Interviewer: The target is the flagellar protein FliJ from Idiomarinaceae, and the site lies mainly along two of its helices.

Its sequence is: MTSAALEILTDLAREARDKAGQLLASDRRNQHQIEQQQELLLNYRAEYAQQLQDLMMAGIDPVTLQNYRQFLMSLDDSILQASRALHQQTQKVKQSQNQWQQEQKKLSSFTTLNDRRAAAERVKENRKEQRLNDEFASQRHGRSTGLSLVKPENKD

The starting design is a 64-residue minibinder: MTVAEIERQLREARRAERNLKRLMRSTADNPPVNEKLADSLAIVRQMIEELERRLAAARRAARR

The two are predicted to dock like this:
């Protein structure tokens, strides 16, 4: 794979990771909003349950009692639906997080390949510098044979 | 039931109505919750109408 091709694939993987991150952030914000809605519903339910208890202690007529009971039941239905929405949104967050992790793993694979190529280039540069230093030391001792090109393979 | 007691319950019911309207706006993107809140709102509006009728009757009785 060419250096230019690896850079293009790395850039594409970074863009995909960033898009997945934006989706994950959006799904987490939606999850928080549903959590807040559920908390408000629970607080209202508790408030009106206390009001009903106070009215019952003070003497409540049957029509008022029935209306409060119907109201609390309707709030319980709303809380149930909020709990279902929260469960569904939590699954969406898991999916978005898994997708982000997959894209991050893919990006890390390309950056690992780039790191290995950079390390290989450093080894080549170090070996080139060592050969030049050795040749310089040989020239200081009056020898001109420092460019002996003995190789393991037969090269003409 | 006294005028003061009816007035107190009416203030509480009207506050519940305002709270439910606010919740319905904040849950517009969640139709199943929003629909159940609409049911709750209808019940509170019935309570308000009943309390207003009782208040009018109690005020008439107190003026006698």

What does the site offer?

Designer: One target helix presents I34, Q37, L40, L41, Y44, E47 and Y48. The other presents Y68, F71, S74, S78 and Q81, with D61 in the loop between them. The structures and binding effects I describe are all computed rather than measured, and may be mistaken.

Interviewer: Each mutation is in the binder, and the baseline is the best design so far. Which binds more tightly, the V44N and R54N double mutant or the baseline?

Designer: The baseline, by a wide predicted margin. On binder helix 2, V44 rests against target F71, while R54 forms a salt bridge with target D61 and a hydrogen bond to T64. Asparagine is more polar than valine and lacks arginine's charge and reach. The mutant cannot be placed reliably, so either loss could matter.

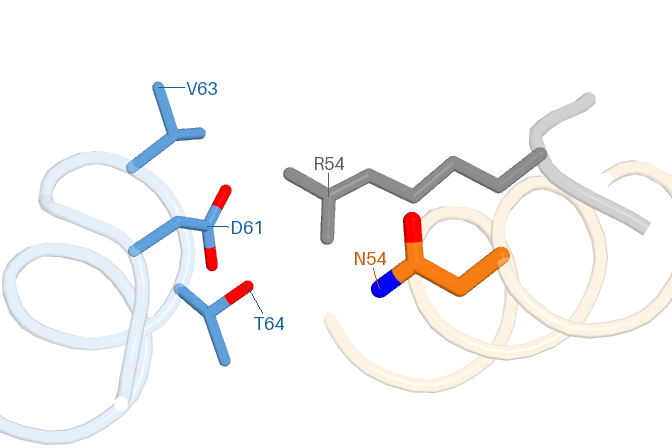
R54N near target D61, V63 and T64, with the old side chain gray, the new one orange and target residues blue. Dashes in these pictures mark polar contacts in a single prediction; the discussion ignores those that don't recur across predictions.

Interviewer: What do N19Y and T27L together do to the interaction?

Designer: They loosen it, in the prediction. On binder helix 1, N19 lies against target Y44 and T27 against target Q37. Larger side chains may crowd those spots, but the mutant's pose is uncertain and neither mutation can be blamed alone.

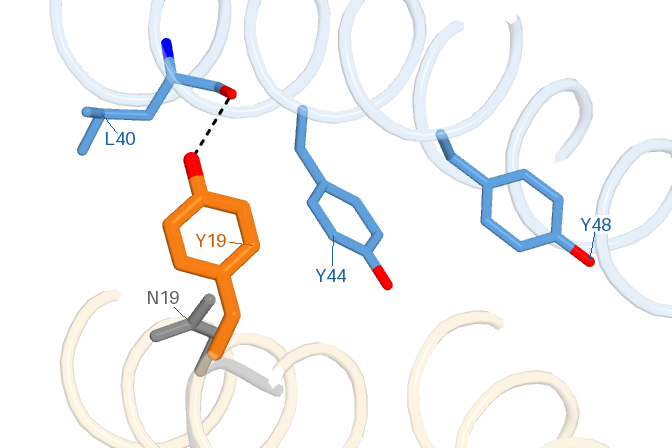
N19Y with target L40, Y44 and Y48.

Interviewer: Does V33K favor or disfavor binding?

Designer: It strongly disfavors predicted binding. V33, early in binder helix 2, nestles against target Q81 and A82. No dependable pose emerges with lysine, whose long, charged side chain probably fits poorly in a spot suited to a compact nonpolar one.

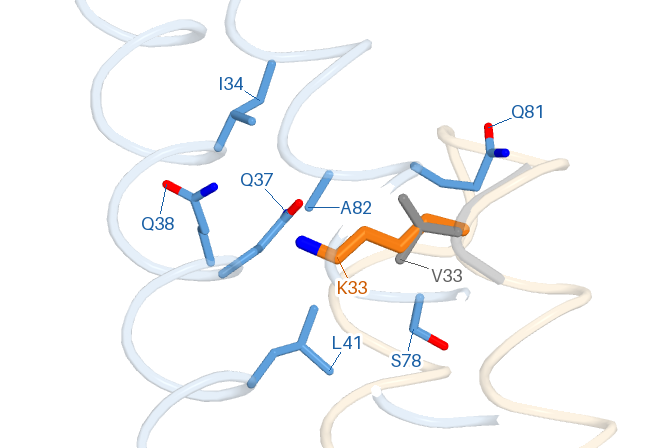
V33K laid onto the earlier design's pose, with target I34, Q37, Q38, L41, S78, Q81 and A82.

Interviewer: Can you tell me whether Q9R damages the interface?

Designer: Yes, binding is expected to suffer. Q9 on binder helix 1 touches target L55. A charge beside that leucine may be unwelcome, though the arginine's contacts are unresolved.

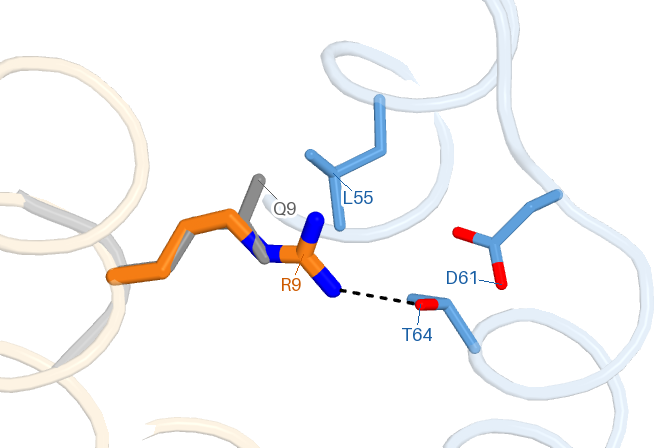
Q9R with target L55, D61 and T64.

Interviewer: I'm thinking about N30K. Is it worth it?

Designer: Probably not; binding is predicted to fall. N30, in the binder's connecting loop, only grazes target Q37 and A85. Such light contacts don't explain the drop, and the mutant has no trustworthy pose.

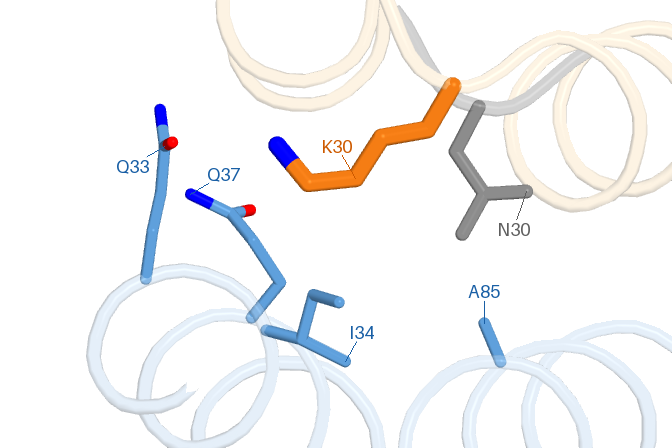
N30K with target Q33, I34, Q37 and A85.

Interviewer: Compare V44N alone with the baseline. Which binds more tightly?

Designer: The baseline is predicted to. The mutant's placement is uncertain, but a polar amide presumably cannot replace valine's nonpolar contact with target F71. The drop is smaller than with R54N included, suggesting that binder R54 contributes too.

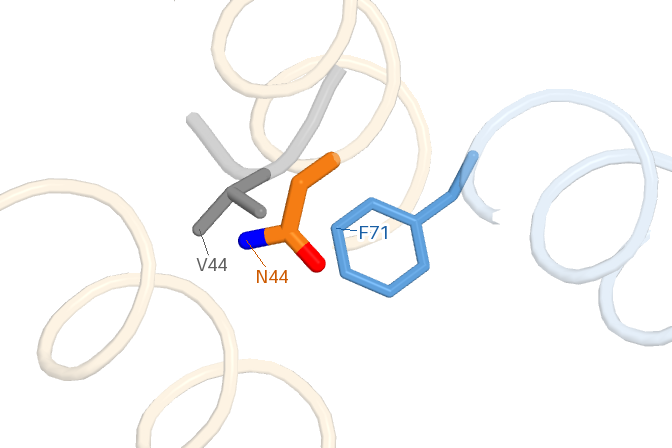
V44N with target F71.

Interviewer: What does L37D do to the interaction?

Designer: It greatly loosens the modelled interaction. L37 on binder helix 2 sits against target S78 and shares a backbone hydrogen bond with it. Aspartate yields no convincing pose, probably because it removes nonpolar bulk and puts a charge where water is scarce.

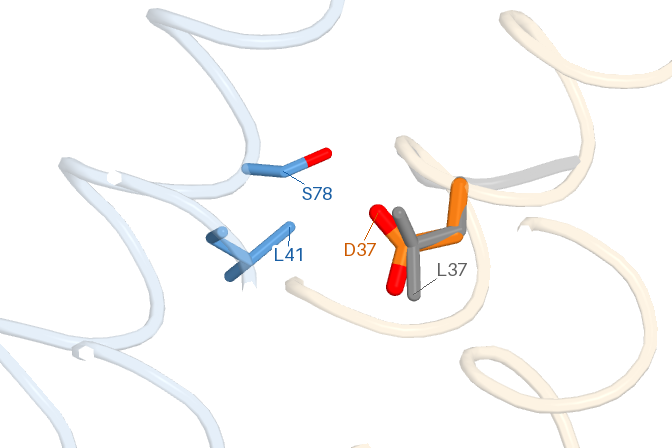
L37D laid onto the earlier design's pose, with target L41 and S78.

Interviewer: Is R15K favorable or unfavorable for binding?

Designer: Neither, by prediction, so the baseline stays. R15 on binder helix 1 forms a salt bridge with target E47, whereas lysine finds no lasting partner. The bridge may be worth little, as is common when water competes for both charges.

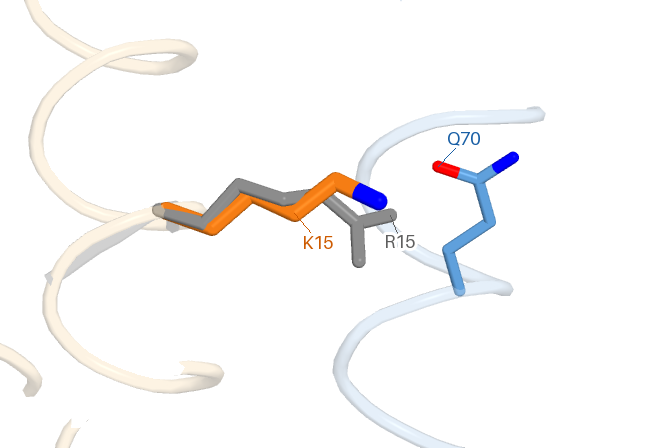
R15K with target Q70, the old binder laid onto the new pose.

Interviewer: Would A16S harm the interface?

Designer: Yes, computed binding weakens. A16 on binder helix 1 meets target Y48. Serine's hydroxyl probably suits that aromatic surface less well than alanine's methyl, although the mutant's pose is unclear.

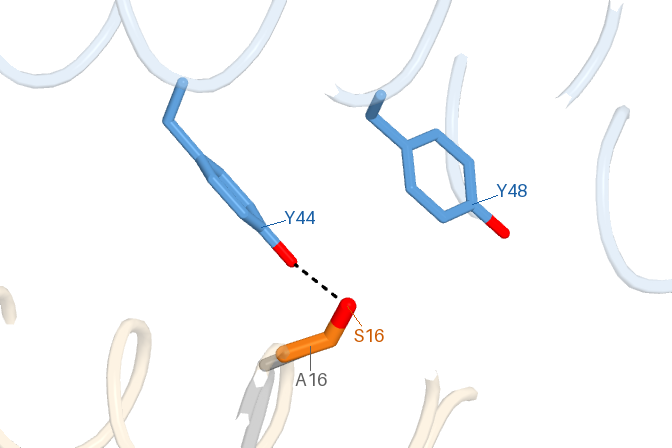
A16S with target Y44 and Y48.

Interviewer: How about A16I together with S26K? Worth it?

Designer: Probably, yes. A gain in binding is predicted, and both enter the baseline. Binder I16 keeps the contact with target Y48 and also reaches F71, spanning both target helices. Further along binder helix 1, K26 retains serine's backbone hydrogen bond to target Q37 and adds packing against L40, plausibly through its hydrocarbon stem. Either mutation, or both, could supply the gain.

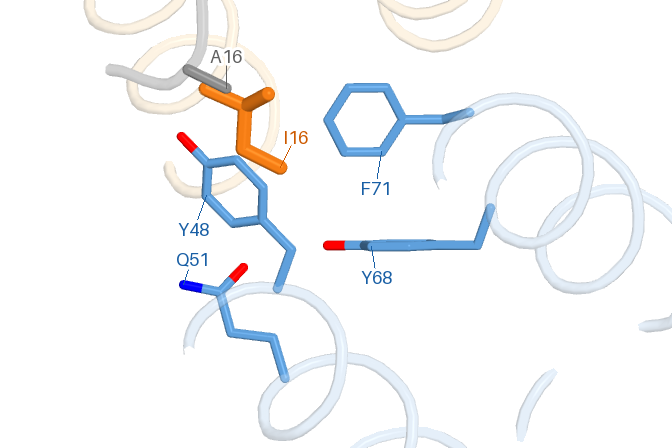
A16I with target Y48, Q51, Y68 and F71.

Interviewer: Which holds the target more tightly, the N19D mutant or this new baseline?

Designer: The mutant is predicted to, so N19D is carried forward. In the baseline, binder N19 touches target Y44 and hydrogen-bonds to Y48. Aspartate keeps both contacts and also packs against Y48; similar in size, it may accept the tyrosine's hydrogen bond more strongly. Elsewhere, binder R15 gains a hydrogen bond to target Q51 and binder L37 loses its backbone bond to target S78, so the cause may not be purely local.

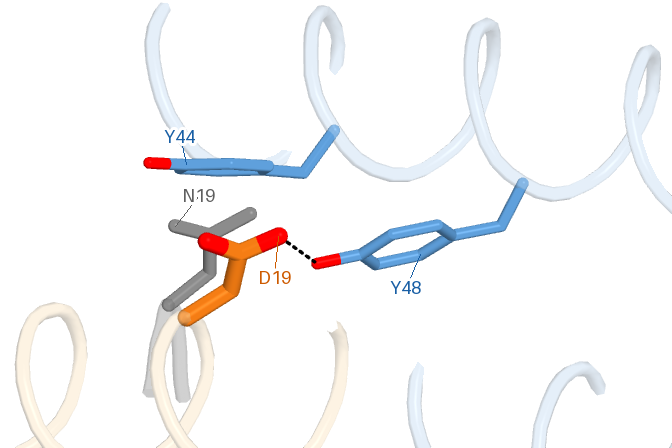
N19D with target Y44 and Y48.

Interviewer: Tell me what M1A does to the interaction.

Designer: Nothing notable; predicted binding holds, and M1 stays. At the binder's tip, methionine touches target D61, while alanine makes no stable contact. Binder R54 gains packing against D61, which may compensate.

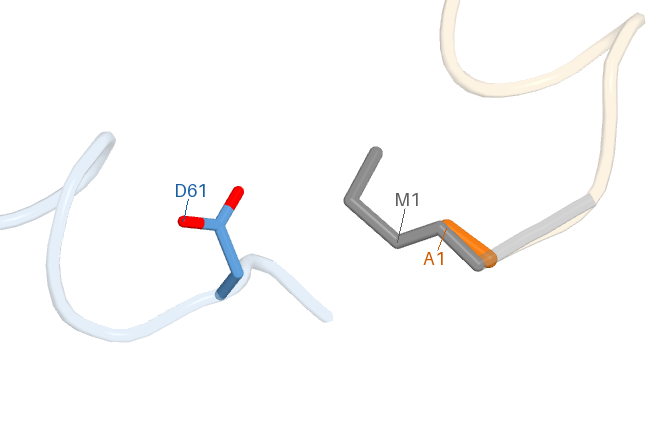
M1A with target D61.

Interviewer: Does I43V help or hinder binding?

Designer: It is expected to hinder it. On binder helix 2, both isoleucine and valine meet target Q70 and F71, so the partners alone don't explain it. With one carbon fewer, valine may fill the space less snugly. Binder L37 regains its backbone bond to target S78, and binder S40 gains a hydrogen bond to the backbone of target S74, apparently without making up the loss.

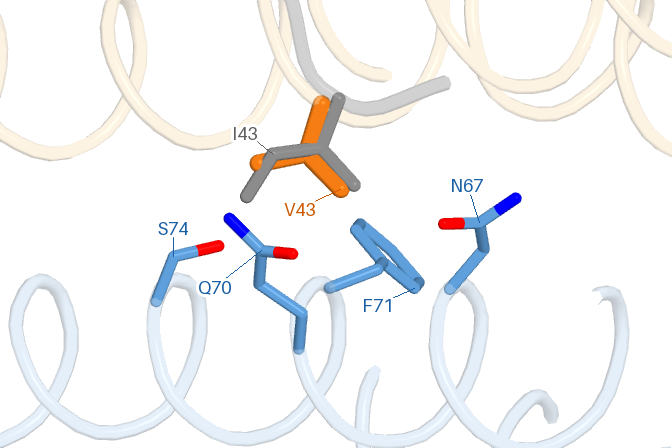
I43V with target N67, Q70, F71 and S74.

Interviewer: Can you say whether N30L damages the interface?

Designer: No damage is predicted; binding likely benefits, and N30L joins the baseline. Where asparagine only skims target Q37 and A85, leucine reaches from the binder's loop to target I34. That hydrophobic pairing could explain why leucine helps where charged lysine hurts.

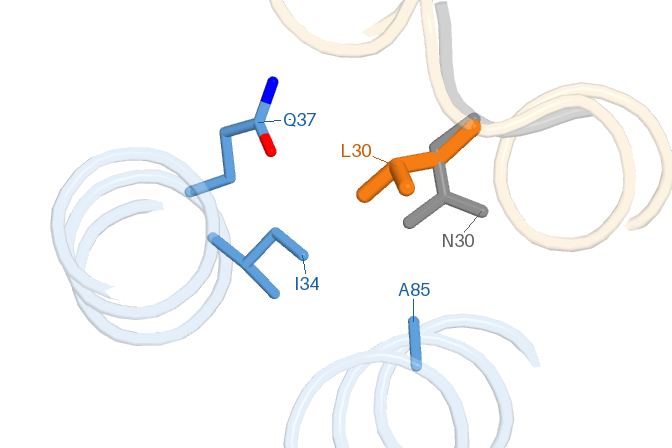
N30L with target I34, Q37 and A85.

Interviewer: Is E35R worth making?

Designer: Not for binding; no change is expected, so E35 stays. Neither side chain at this position on binder helix 2 keeps in contact with the target, which probably explains why reversing the charge is tolerated.

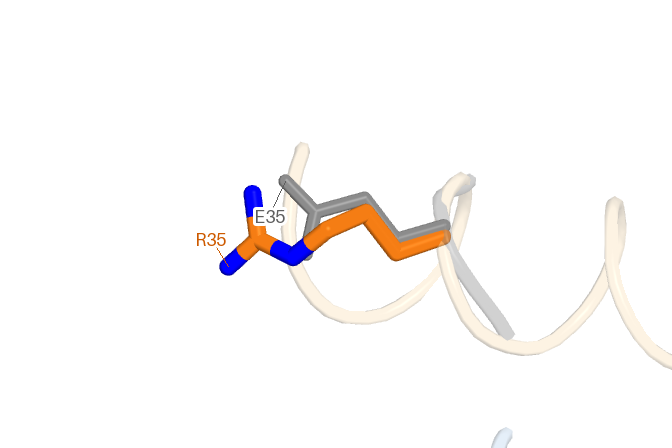
E35R, with no target residue close enough to be drawn.

Interviewer: Between the I16S mutant and the baseline, which binds more tightly?

Designer: The baseline, according to the prediction. Serine hydrogen-bonds to target Y48 but gives up isoleucine's packing against Y48 and F71. With serine also trailing alanine, and isoleucine part of an improved pair, binder position 16 appears to prefer nonpolar contact.

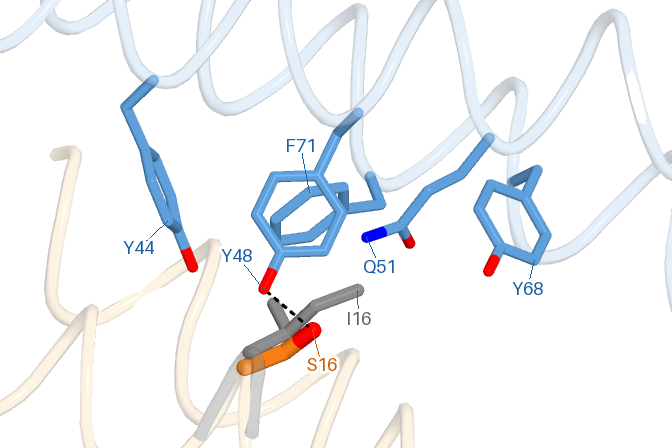
I16S with target Y44, Y48, Q51, Y68 and F71.

Interviewer: What effect does E12V have on the interaction?

Designer: Little; computed binding holds, and E12 is kept. On binder helix 1, glutamate lies against target Q51 and hydrogen-bonds to Y68, while valine merely brushes both. Binder I16 picks up contact with target Y68, perhaps offsetting the loss.

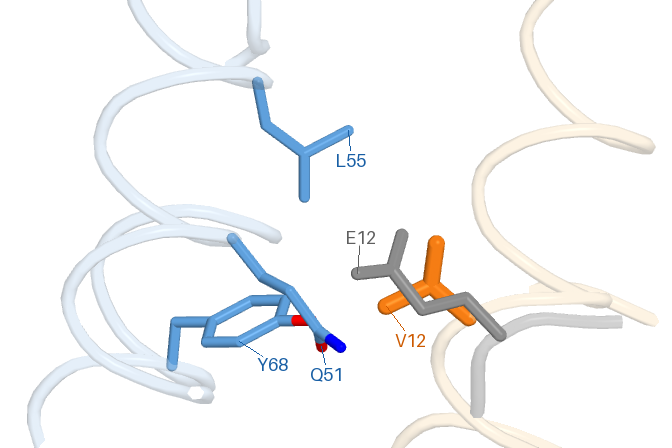
E12V with target Q51, L55 and Y68.

Interviewer: Which design comes out best overall?

Designer: The one carrying A16I, N19D, S26K and N30L. It is predicted to bind far better than the starting design, and its interface is modelled with confidence.

Its sequence is: MTVAEIERQLREARRIERDLKRLMRKTADLPPVNEKLADSLAIVRQMIEELERRLAAARRAARR

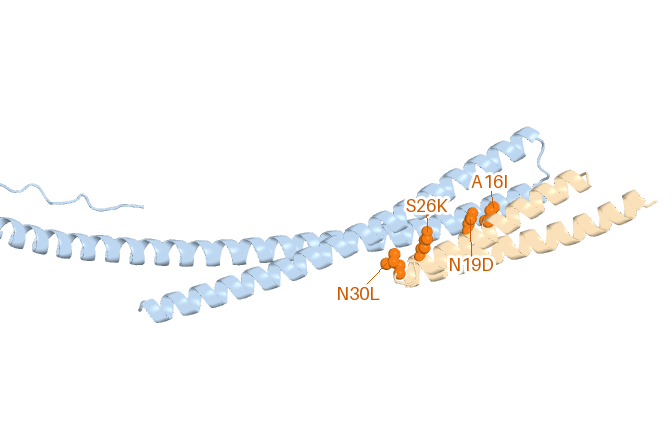
The final complex, with the target pale blue, the binder pale orange and the side chains that differ from the start as orange spheres.

Interviewer: So what does this target want from a binder?

Designer: The predictions favor a well-filled nonpolar face. Binder I16, L20, I43 and V44 gather around target F71, with I16 also covering Y48. Binder L23 and L37 meet target L41, and binder V33 fits against target Q81 and A82. A leucine at binder position 30 extends that face to target I34. The roles of L20 and L23 rest on modelled contacts alone.

Around this core, they favor aspartate at binder position 19, hydrogen-bonded to target Y48, and glutamine over arginine at position 9. Binder R54, paired with target D61, and binder K26, lying against target L40, look worth keeping, though neither is changed in isolation. Binder positions 1, 12, 15 and 35 tolerate the mutations tried.

The predictions weigh most heavily against lysine at binder position 33, aspartate at 37, and asparagines at 44 and 54 together. They also disfavor serine at 16, lysine at 30, the smaller valine at 43, asparagine at 44 alone, and N19Y combined with T27L. In the core, a new hydrogen bond does not appear to repay lost nonpolar packing.